User: Which surface does this nanobody cover on its target, a UBP-type zinc finger domain-containing protein from the Terrabacteria group?

Target: MPELLEVSEEQARAAYEKGCEECIKIGGQWVHLRMCLVCGKIGCCDSSPMTHATKHFQETSHAFERSLEPGETWKWNYETEEFLE

Starting nanobody: EVQLLESGGGEVQPGGSLRLSCAASGFTFSISLMSWYRQAPGKQREWVSTIARGGSTLYAESVKGRFTISRDNAKNTLYLQMSSLRAEDTAVYYCATGTHDIYSKYDLGFLYWGQGTLVTVKP

This is the structural model for those sequences.
């Protein structure tokens, strides 16, 4: 199993302010932000035009992400399709 | 075609309990992520709770400890057990299915919805 990043709420808030890096490169927009818990990549959610967080899973097999939205702490496992504690 | 039919709504006193049901058809219920949302008069529709295919759950902070989401895959039915009801819980409650991307109050246009069932908690 990959060792997952431990992300403080301070770190999550800072990541939220950075935005989806891939969207920024192309001048795109996101709806909500996710962080990969394997490598820290910040991507956009499946409601976003480019769905960068899901593409990141598909490209890297990094199966674990958390929400970066203010007030949300849920985590998702793409392989099991379950939420994590 | 996806169909979601909510039932179990009604009028209840503060502190009371209700159990909502959502009968599902037109998709493979047992592998689907299922959610409850609600919309009070004059307010935006808001997320209440979600249950994943294997039973992991999430709850909005406003209902945590008072509401319990569950599913019965054999009956293709989603449930919401509501207890300790408050006036602010008065709303039309909707079940929904779609994506793991749960969002509390933002763009919900990509979800499939039921017609809703009204819950009224008397003042």
């Amino acid at each position: 199993m990959p060792e997952l990043l431990e992300v403080s709420e301070e770190q999550a808030r800072a990541a939220y302010e950075k935005g989806c890096e891939e969207c920024i490169k192309i001048g795109g927009q996101w709806v909500h932000l996710r962080m990969c818990l394997v490598c820290g990549k910040i991507g956009c959610c499946d409601s976003s035009p480019m769905t960068h967080a899901t593409k990141h899973f598909q490209e890297t097999s990094h199966a674990f992400e958390r929400s970066l939205e203010p007030g949300e702490t849920w985590k998702w496992n793409y392989e099991t399709e379950e939420f994590l504690e | 075609e996806v169909q979601l039919l909510e039932s179990g709504g009604g009028e209840v006193q503060p502190g009371g309990s209700l159990r909502l049901s959502c009968a599902a058809s037109g998709f493979t219920f047992s592998i689907s992520l299922m959610s409850w949302y609600r919309q009070a008069p004059g307010k935006q529709r808001e997320w209440v709770s979600t249950i994943a295919r294997g039973g992991s759950t999430l709850y909005a902070e406003s209902v945590k400890g008072r509401f319990t989401i569950s599913r019965d895959n054999a009956k293709n039915t989603l449930y919401l057990q509501m207890s300790s009801l408050r006036a602010e819980d008065t709303a039309v409650y909707y079940c929904a299915t779609g994506t793991h991307d749960i969002y509390s109050k933002y763009d919900l246009g990509f979800l499939y919805w039921g017609q809703g069932t009204l819950v009224t908690v008397k003042p």

Model: It covers the target's aromatic Trp74, Trp76 and Phe83, plus polar residues including His32, Arg34, Asp46 and Glu81. All three CDR loops meet Phe83. Numbering is sequential along each chain, with no antibody scheme. All structures and binding outcomes here are computed predictions, not measurements.

User: With this nanobody as the template, is it true that mutating its tyrosine 106 to threonine leaves binding unaffected?

Model: Yes, predicted binding is essentially unaffected. This CDR3 tyrosine rests on the target's His32, whereas threonine only grazes Glu69. New hydrogen bonds from binder Asp101 to target Ser47 may compensate. The template keeps tyrosine.

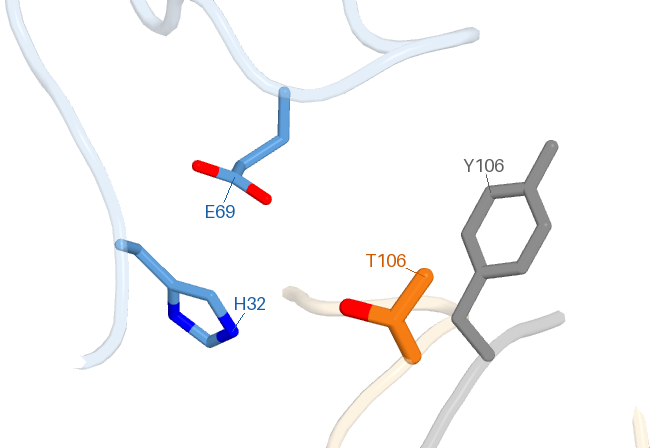
Tyrosine 106 to threonine near target His32 and Glu69 (blue), old side chain gray and new orange, with the old binder overlaid on the new pose. Dashes in these pictures mark polar contacts in a single prediction; the text goes by what most predictions agree on, which may be fewer bonds.

User: Does leucine 33 to phenylalanine, with tyrosine 103 to glycine, weaken binding?

Model: No, it strengthens predicted binding, and this mutant becomes the template. In CDR1, Phe33 keeps leucine's contact with target Phe83 and adds Trp76. In CDR3, Tyr103 only skims target His32 and Glu72, while Gly103's backbone hydrogen-bonds to target Arg34. Either mutation could account for the gain.

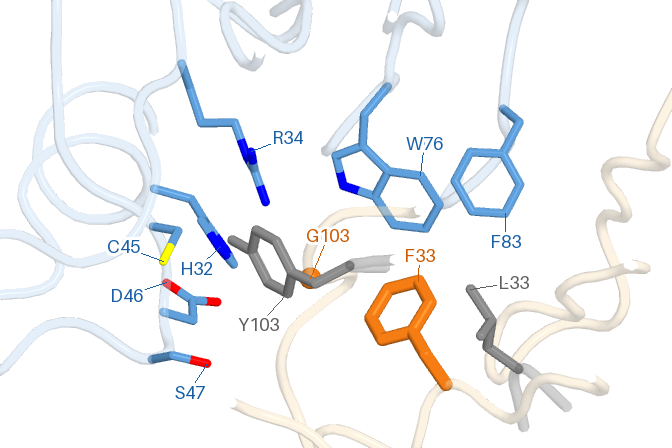
Leucine 33 to phenylalanine and tyrosine 103 to glycine, with target residues including Arg34, Trp76 and Phe83.

User: Is arginine 53 to glutamate, with aspartate 107 to asparagine, an improvement or a regression?

Model: A large predicted regression. In CDR2, Arg53's salt bridge to target Glu81 gives way to two neighbouring negative charges, while CDR3's position 107 loses its packing and hydrogen bond with target His32. Repulsion plausibly contributes, but neither mutation is isolated.

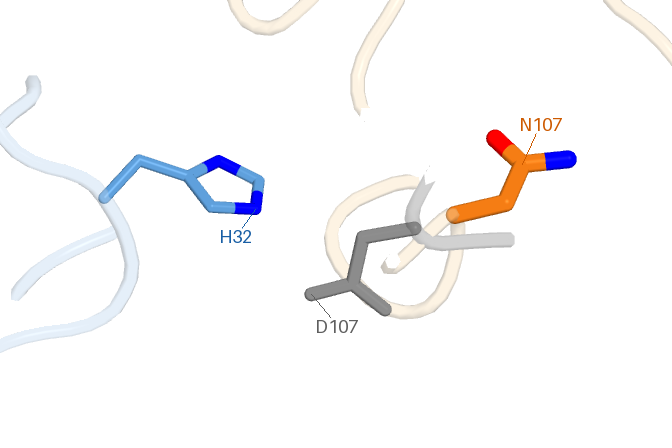
Aspartate 107 to asparagine, with target His32.

User: Would serine 104 to arginine leave binding unaffected?

Model: No, predicted binding drops. This CDR3 serine sits against the target's His32 and hydrogen-bonds to its Glu72. Arginine only brushes them and Trp74, perhaps because it is too long to settle there.

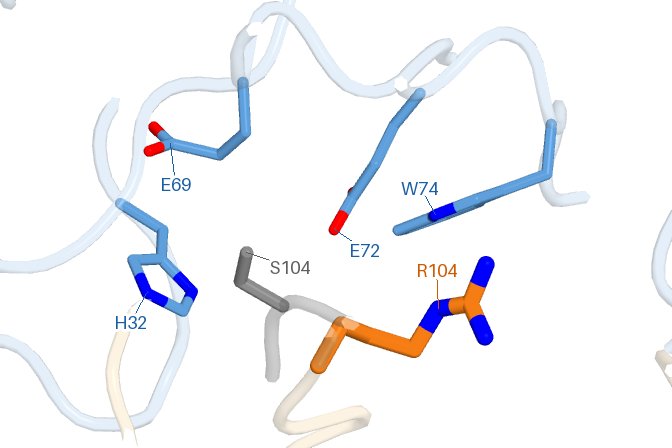
Serine 104 to arginine, with target His32, Glu69, Glu72 and Trp74.

User: Does serine 56 to tryptophan weaken binding?

Model: Yes, sharply, in the prediction. In CDR2, Ser56 lies against target Glu82 and hydrogen-bonds to the backbone of Phe83, in a strand. The mutant cannot be placed reliably, suggesting that a bulky ring prevents this close approach.

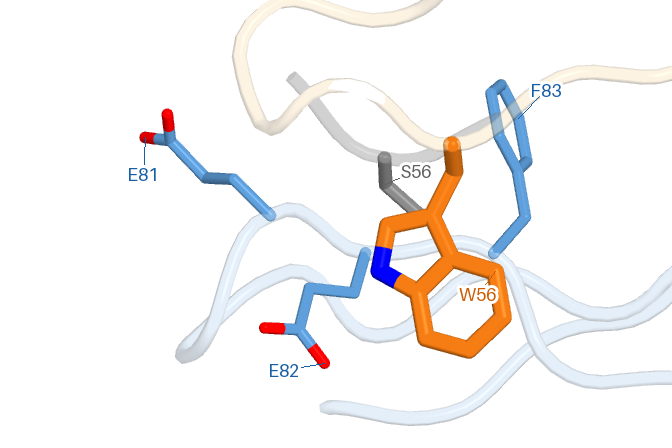
Serine 56 to tryptophan, with target Glu81, Glu82 and Phe83.

User: Is serine 56 to threonine, with threonine 57 to serine, better or worse than the template?

Model: Predicted binding is far worse. Thr56 keeps serine's contacts and adds packing against target Phe83, which binder position 57 only grazes either way. The contacts do not explain the loss.

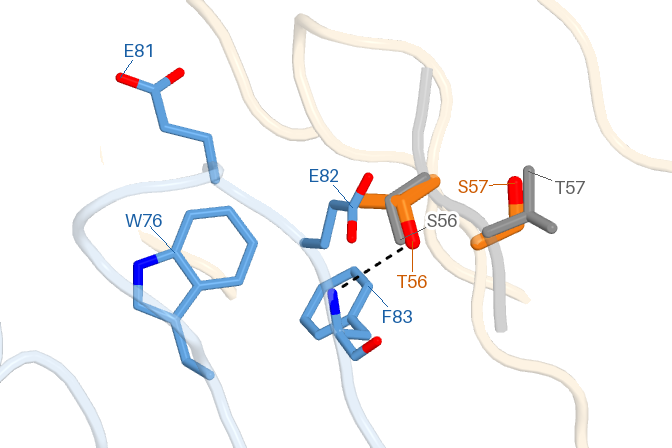
Serine 56 to threonine and threonine 57 to serine, with target Trp76, Glu81, Glu82 and Phe83.

User: Is binding unaffected by threonine 57 to leucine with leucine 58 to asparagine?

Model: No, predicted binding falls steeply, and the binder's placement becomes uncertain. In CDR2, Thr57 hardly meets the target, but Leu58 covers target Trp74, Phe83 and Glu85. Polar asparagine probably suits those rings poorly, though either mutation could be responsible.

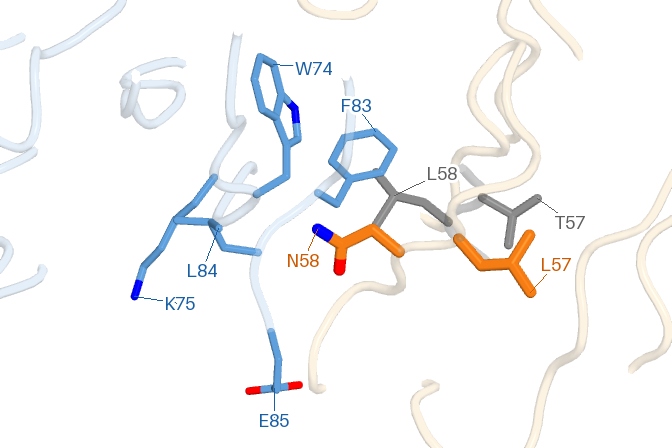
Threonine 57 to leucine and leucine 58 to asparagine, with target residues including Trp74, Phe83 and Glu85.

User: Does isoleucine 102 to glycine weaken binding?

Model: Yes, it is predicted to. From CDR3, Ile102 nestles against the target's Trp74, Trp76 and Phe83. Glycine makes no lasting contact, presumably leaving those hydrophobic rings less covered.

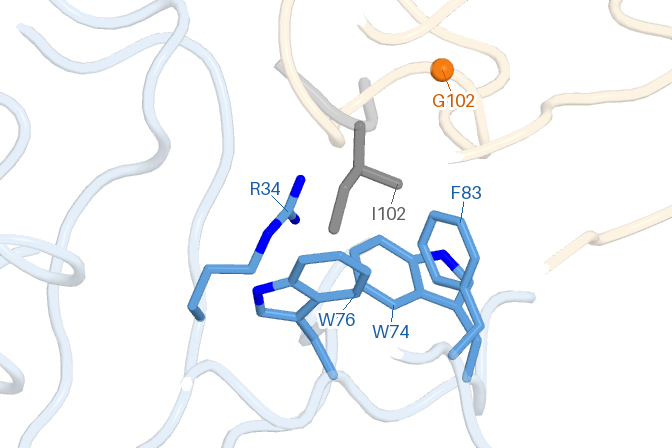
Isoleucine 102 to glycine, with target Arg34, Trp74, Trp76 and Phe83.

User: Is alanine 52 to leucine, with serine 56 to leucine, an improvement or a regression?

Model: A large predicted regression, with no dependable bound arrangement. In the template's CDR2, Ala52 fits against target Trp76 and Phe83, and Ser56 hydrogen-bonds to the target's backbone. Larger side chains may crowd either spot.

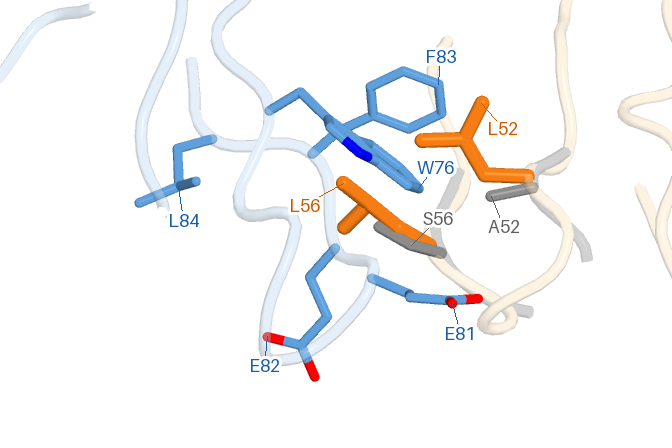
Alanine 52 to leucine and serine 56 to leucine, overlaid on the template's pose, with target residues including Trp76, Glu82 and Phe83.

User: Is it true that aspartate 101 to glycine leaves binding unaffected?

Model: No, modelled binding drops. This CDR3 aspartate forms a salt bridge with target Arg34, touches Cys45, and hydrogen-bonds to Ser47 and the Asp46 backbone. Glycine loses all this and the binder shifts, suggesting that aspartate anchors the loop despite target Asp46's nearby negative charge.

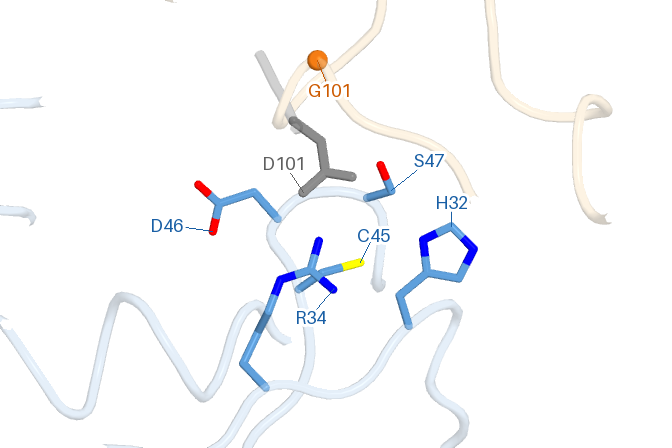
Aspartate 101 to glycine, with target His32, Arg34, Cys45, Asp46 and Ser47.

User: Does phenylalanine 110 to histidine weaken binding?

Model: No, predicted binding looks unaffected. This CDR3 position keeps its contact with target Val31 while losing His32, so a smaller, more polar ring seems adequate. The template keeps phenylalanine.

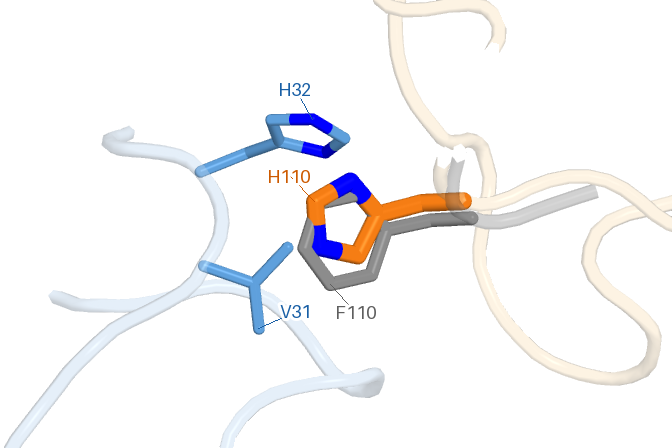
Phenylalanine 110 to histidine, with target Val31 and His32.

User: Is phenylalanine 33 to leucine, with leucine 58 to tyrosine, a step forward or back?

Model: A long step back in predicted binding, with no reliable placement. Both replaced residues contact target Phe83, with Phe33 also reaching target Trp76, and Leu58 target Trp74 and Glu85. The starting nanobody accommodates Leu33, so crowding by tyrosine is plausible but unproven.

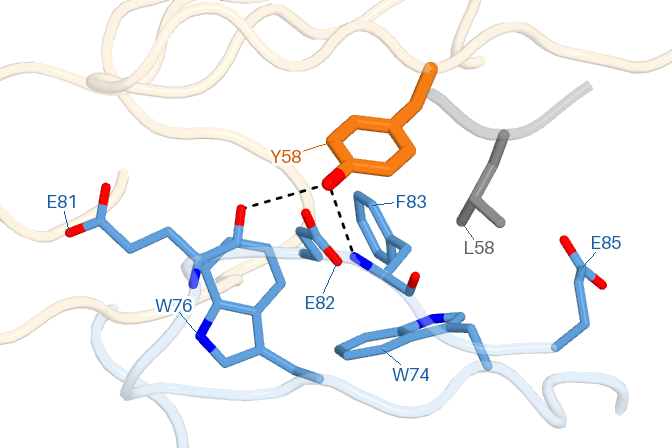
Leucine 58 to tyrosine, with target residues including Trp74, Phe83 and Glu85.

User: Would serine 104 to lysine leave binding unchanged?

Model: No, computed binding drops. Lysine stays against target His32 and replaces serine's hydrogen bond to Glu72 with a salt bridge, while binder Ala52 loses target Phe83. As with arginine, extra length may cost more than the complementary charge returns.

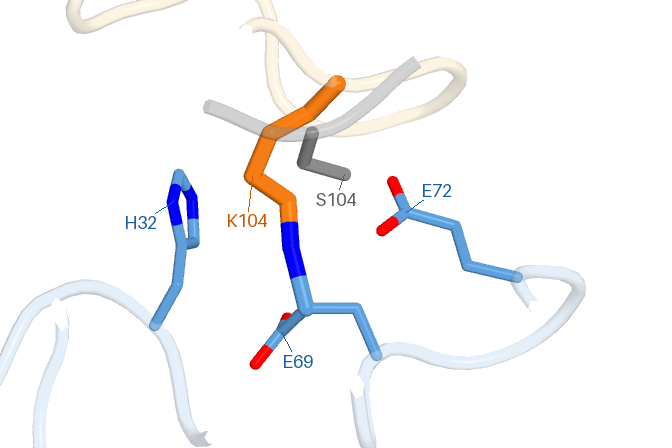
Serine 104 to lysine, with target His32, Glu69 and Glu72.

User: Does glycine 103 to proline weaken binding?

Model: No, it greatly strengthens predicted binding, and proline joins the template. Glycine's backbone hydrogen bond to target Arg34 disappears, and proline has no persistent target contact, though binder Asp101 gains a hydrogen bond to target Ser47's backbone. Proline restricts backbone motion, so it may hold CDR3 in a favorable shape.

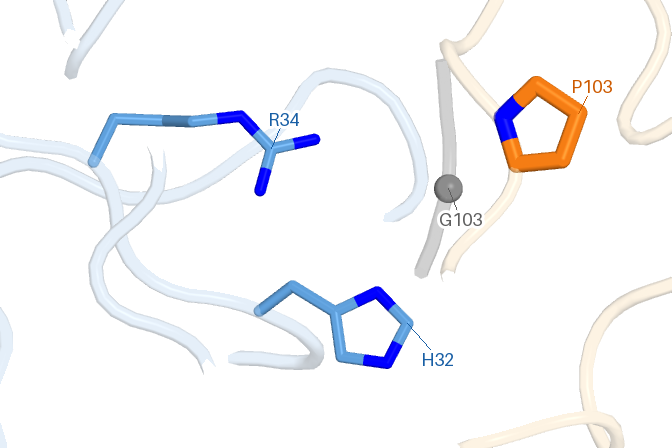
Glycine 103 to proline, with target His32 and Arg34.

User: Is phenylalanine 110 to tyrosine an improvement or a regression?

Model: Neither; predicted binding is on par, and the template stays. Both rings lean on target Val31, and the added hydroxyl appears to contribute little.

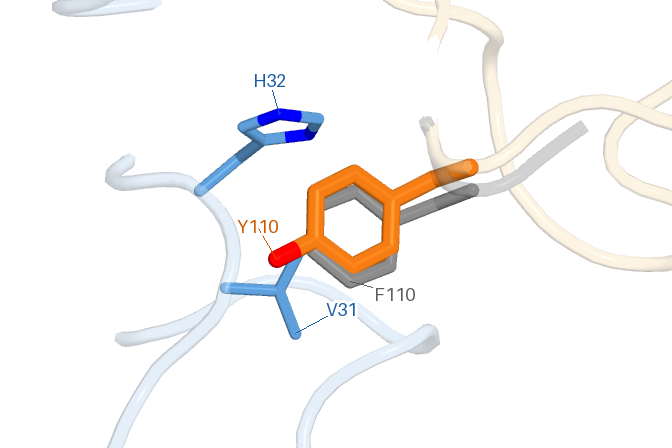
Phenylalanine 110 to tyrosine, with target Val31 and His32.

User: Is binding unaffected by serine 56 to leucine alone?

Model: No, predicted binding plunges, and no trustworthy complex emerges. Leucine lacks the hydroxyl that bonds to target Phe83's backbone and may crowd Glu82. It is damaging without alanine 52 to leucine, whose own effect remains unknown.

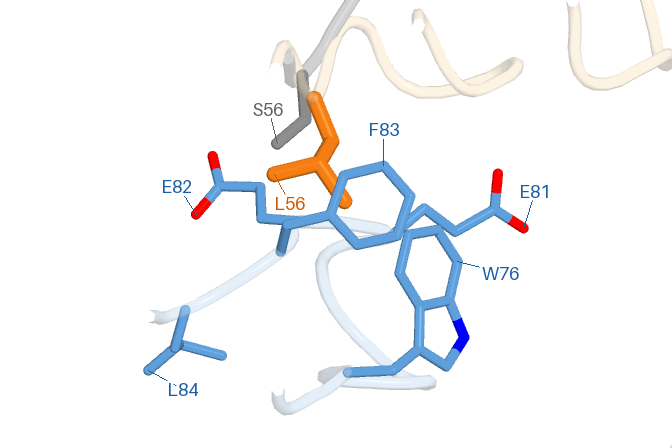
Serine 56 to leucine, overlaid on the template's pose, with target residues including Glu81, Glu82 and Phe83.

User: Does glycine 98 to alanine weaken binding?

Model: No, it strengthens predicted binding, and this mutant becomes the template. This CDR3 glycine has no stable target contact, and alanine only brushes target Ser47. So light a touch explains little; reduced loop flexibility may matter more.

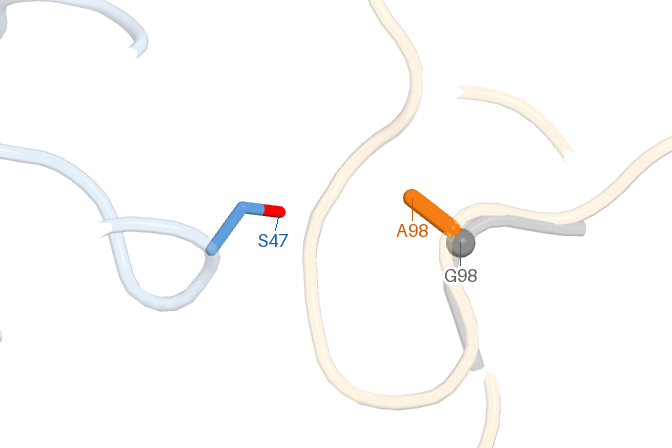
Glycine 98 to alanine, with target Ser47.

User: Which design ranks best overall?

Model: The one combining leucine 33 to phenylalanine, glycine 98 to alanine and tyrosine 103 to proline. Its predicted binding is far better than the starting nanobody's, and its interface is confidently modelled.

Final nanobody: EVQLLESGGGEVQPGGSLRLSCAASGFTFSISFMSWYRQAPGKQREWVSTIARGGSTLYAESVKGRFTISRDNAKNTLYLQMSSLRAEDTAVYYCATATHDIPSKYDLGFLYWGQGTLVTVKP

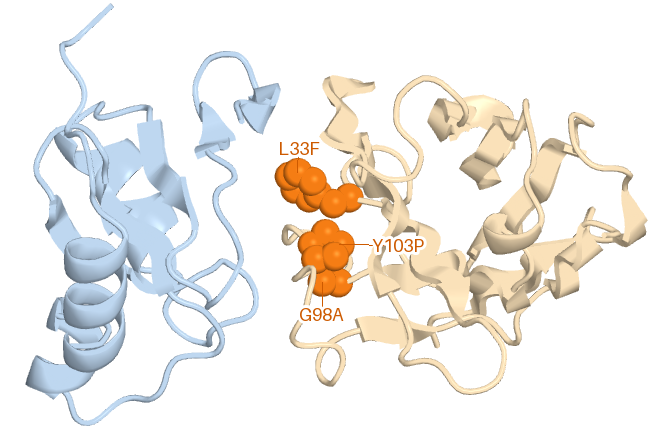
The whole final complex, target pale blue and binder pale orange, with side chains that differ from the start as orange spheres.

User: What does this target want from a binder?

Model: The predictions favor hydrophobic cover for the target's Trp74, Trp76 and Phe83, supplied by binder Phe33, Ala52, Leu58 and Ile102. Around that, they favor well-fitted polar partners: binder Ser56 for the target's Phe83 backbone, Asp101 for its Arg34 and Ser47, Ser104 for its Glu72, and probably Arg53 for its Glu81. Binder Pro103 and Ala98 seem to help by shaping CDR3, while position 106 tolerates threonine and 110 accepts other rings.

They disfavor bulk at binder position 56, long basic side chains at 104, and glycine at 101 or 102. Paired mutations also caution, less conclusively, against negative charge at 53, replacing Leu58, and even conservative swaps at 56 and 57.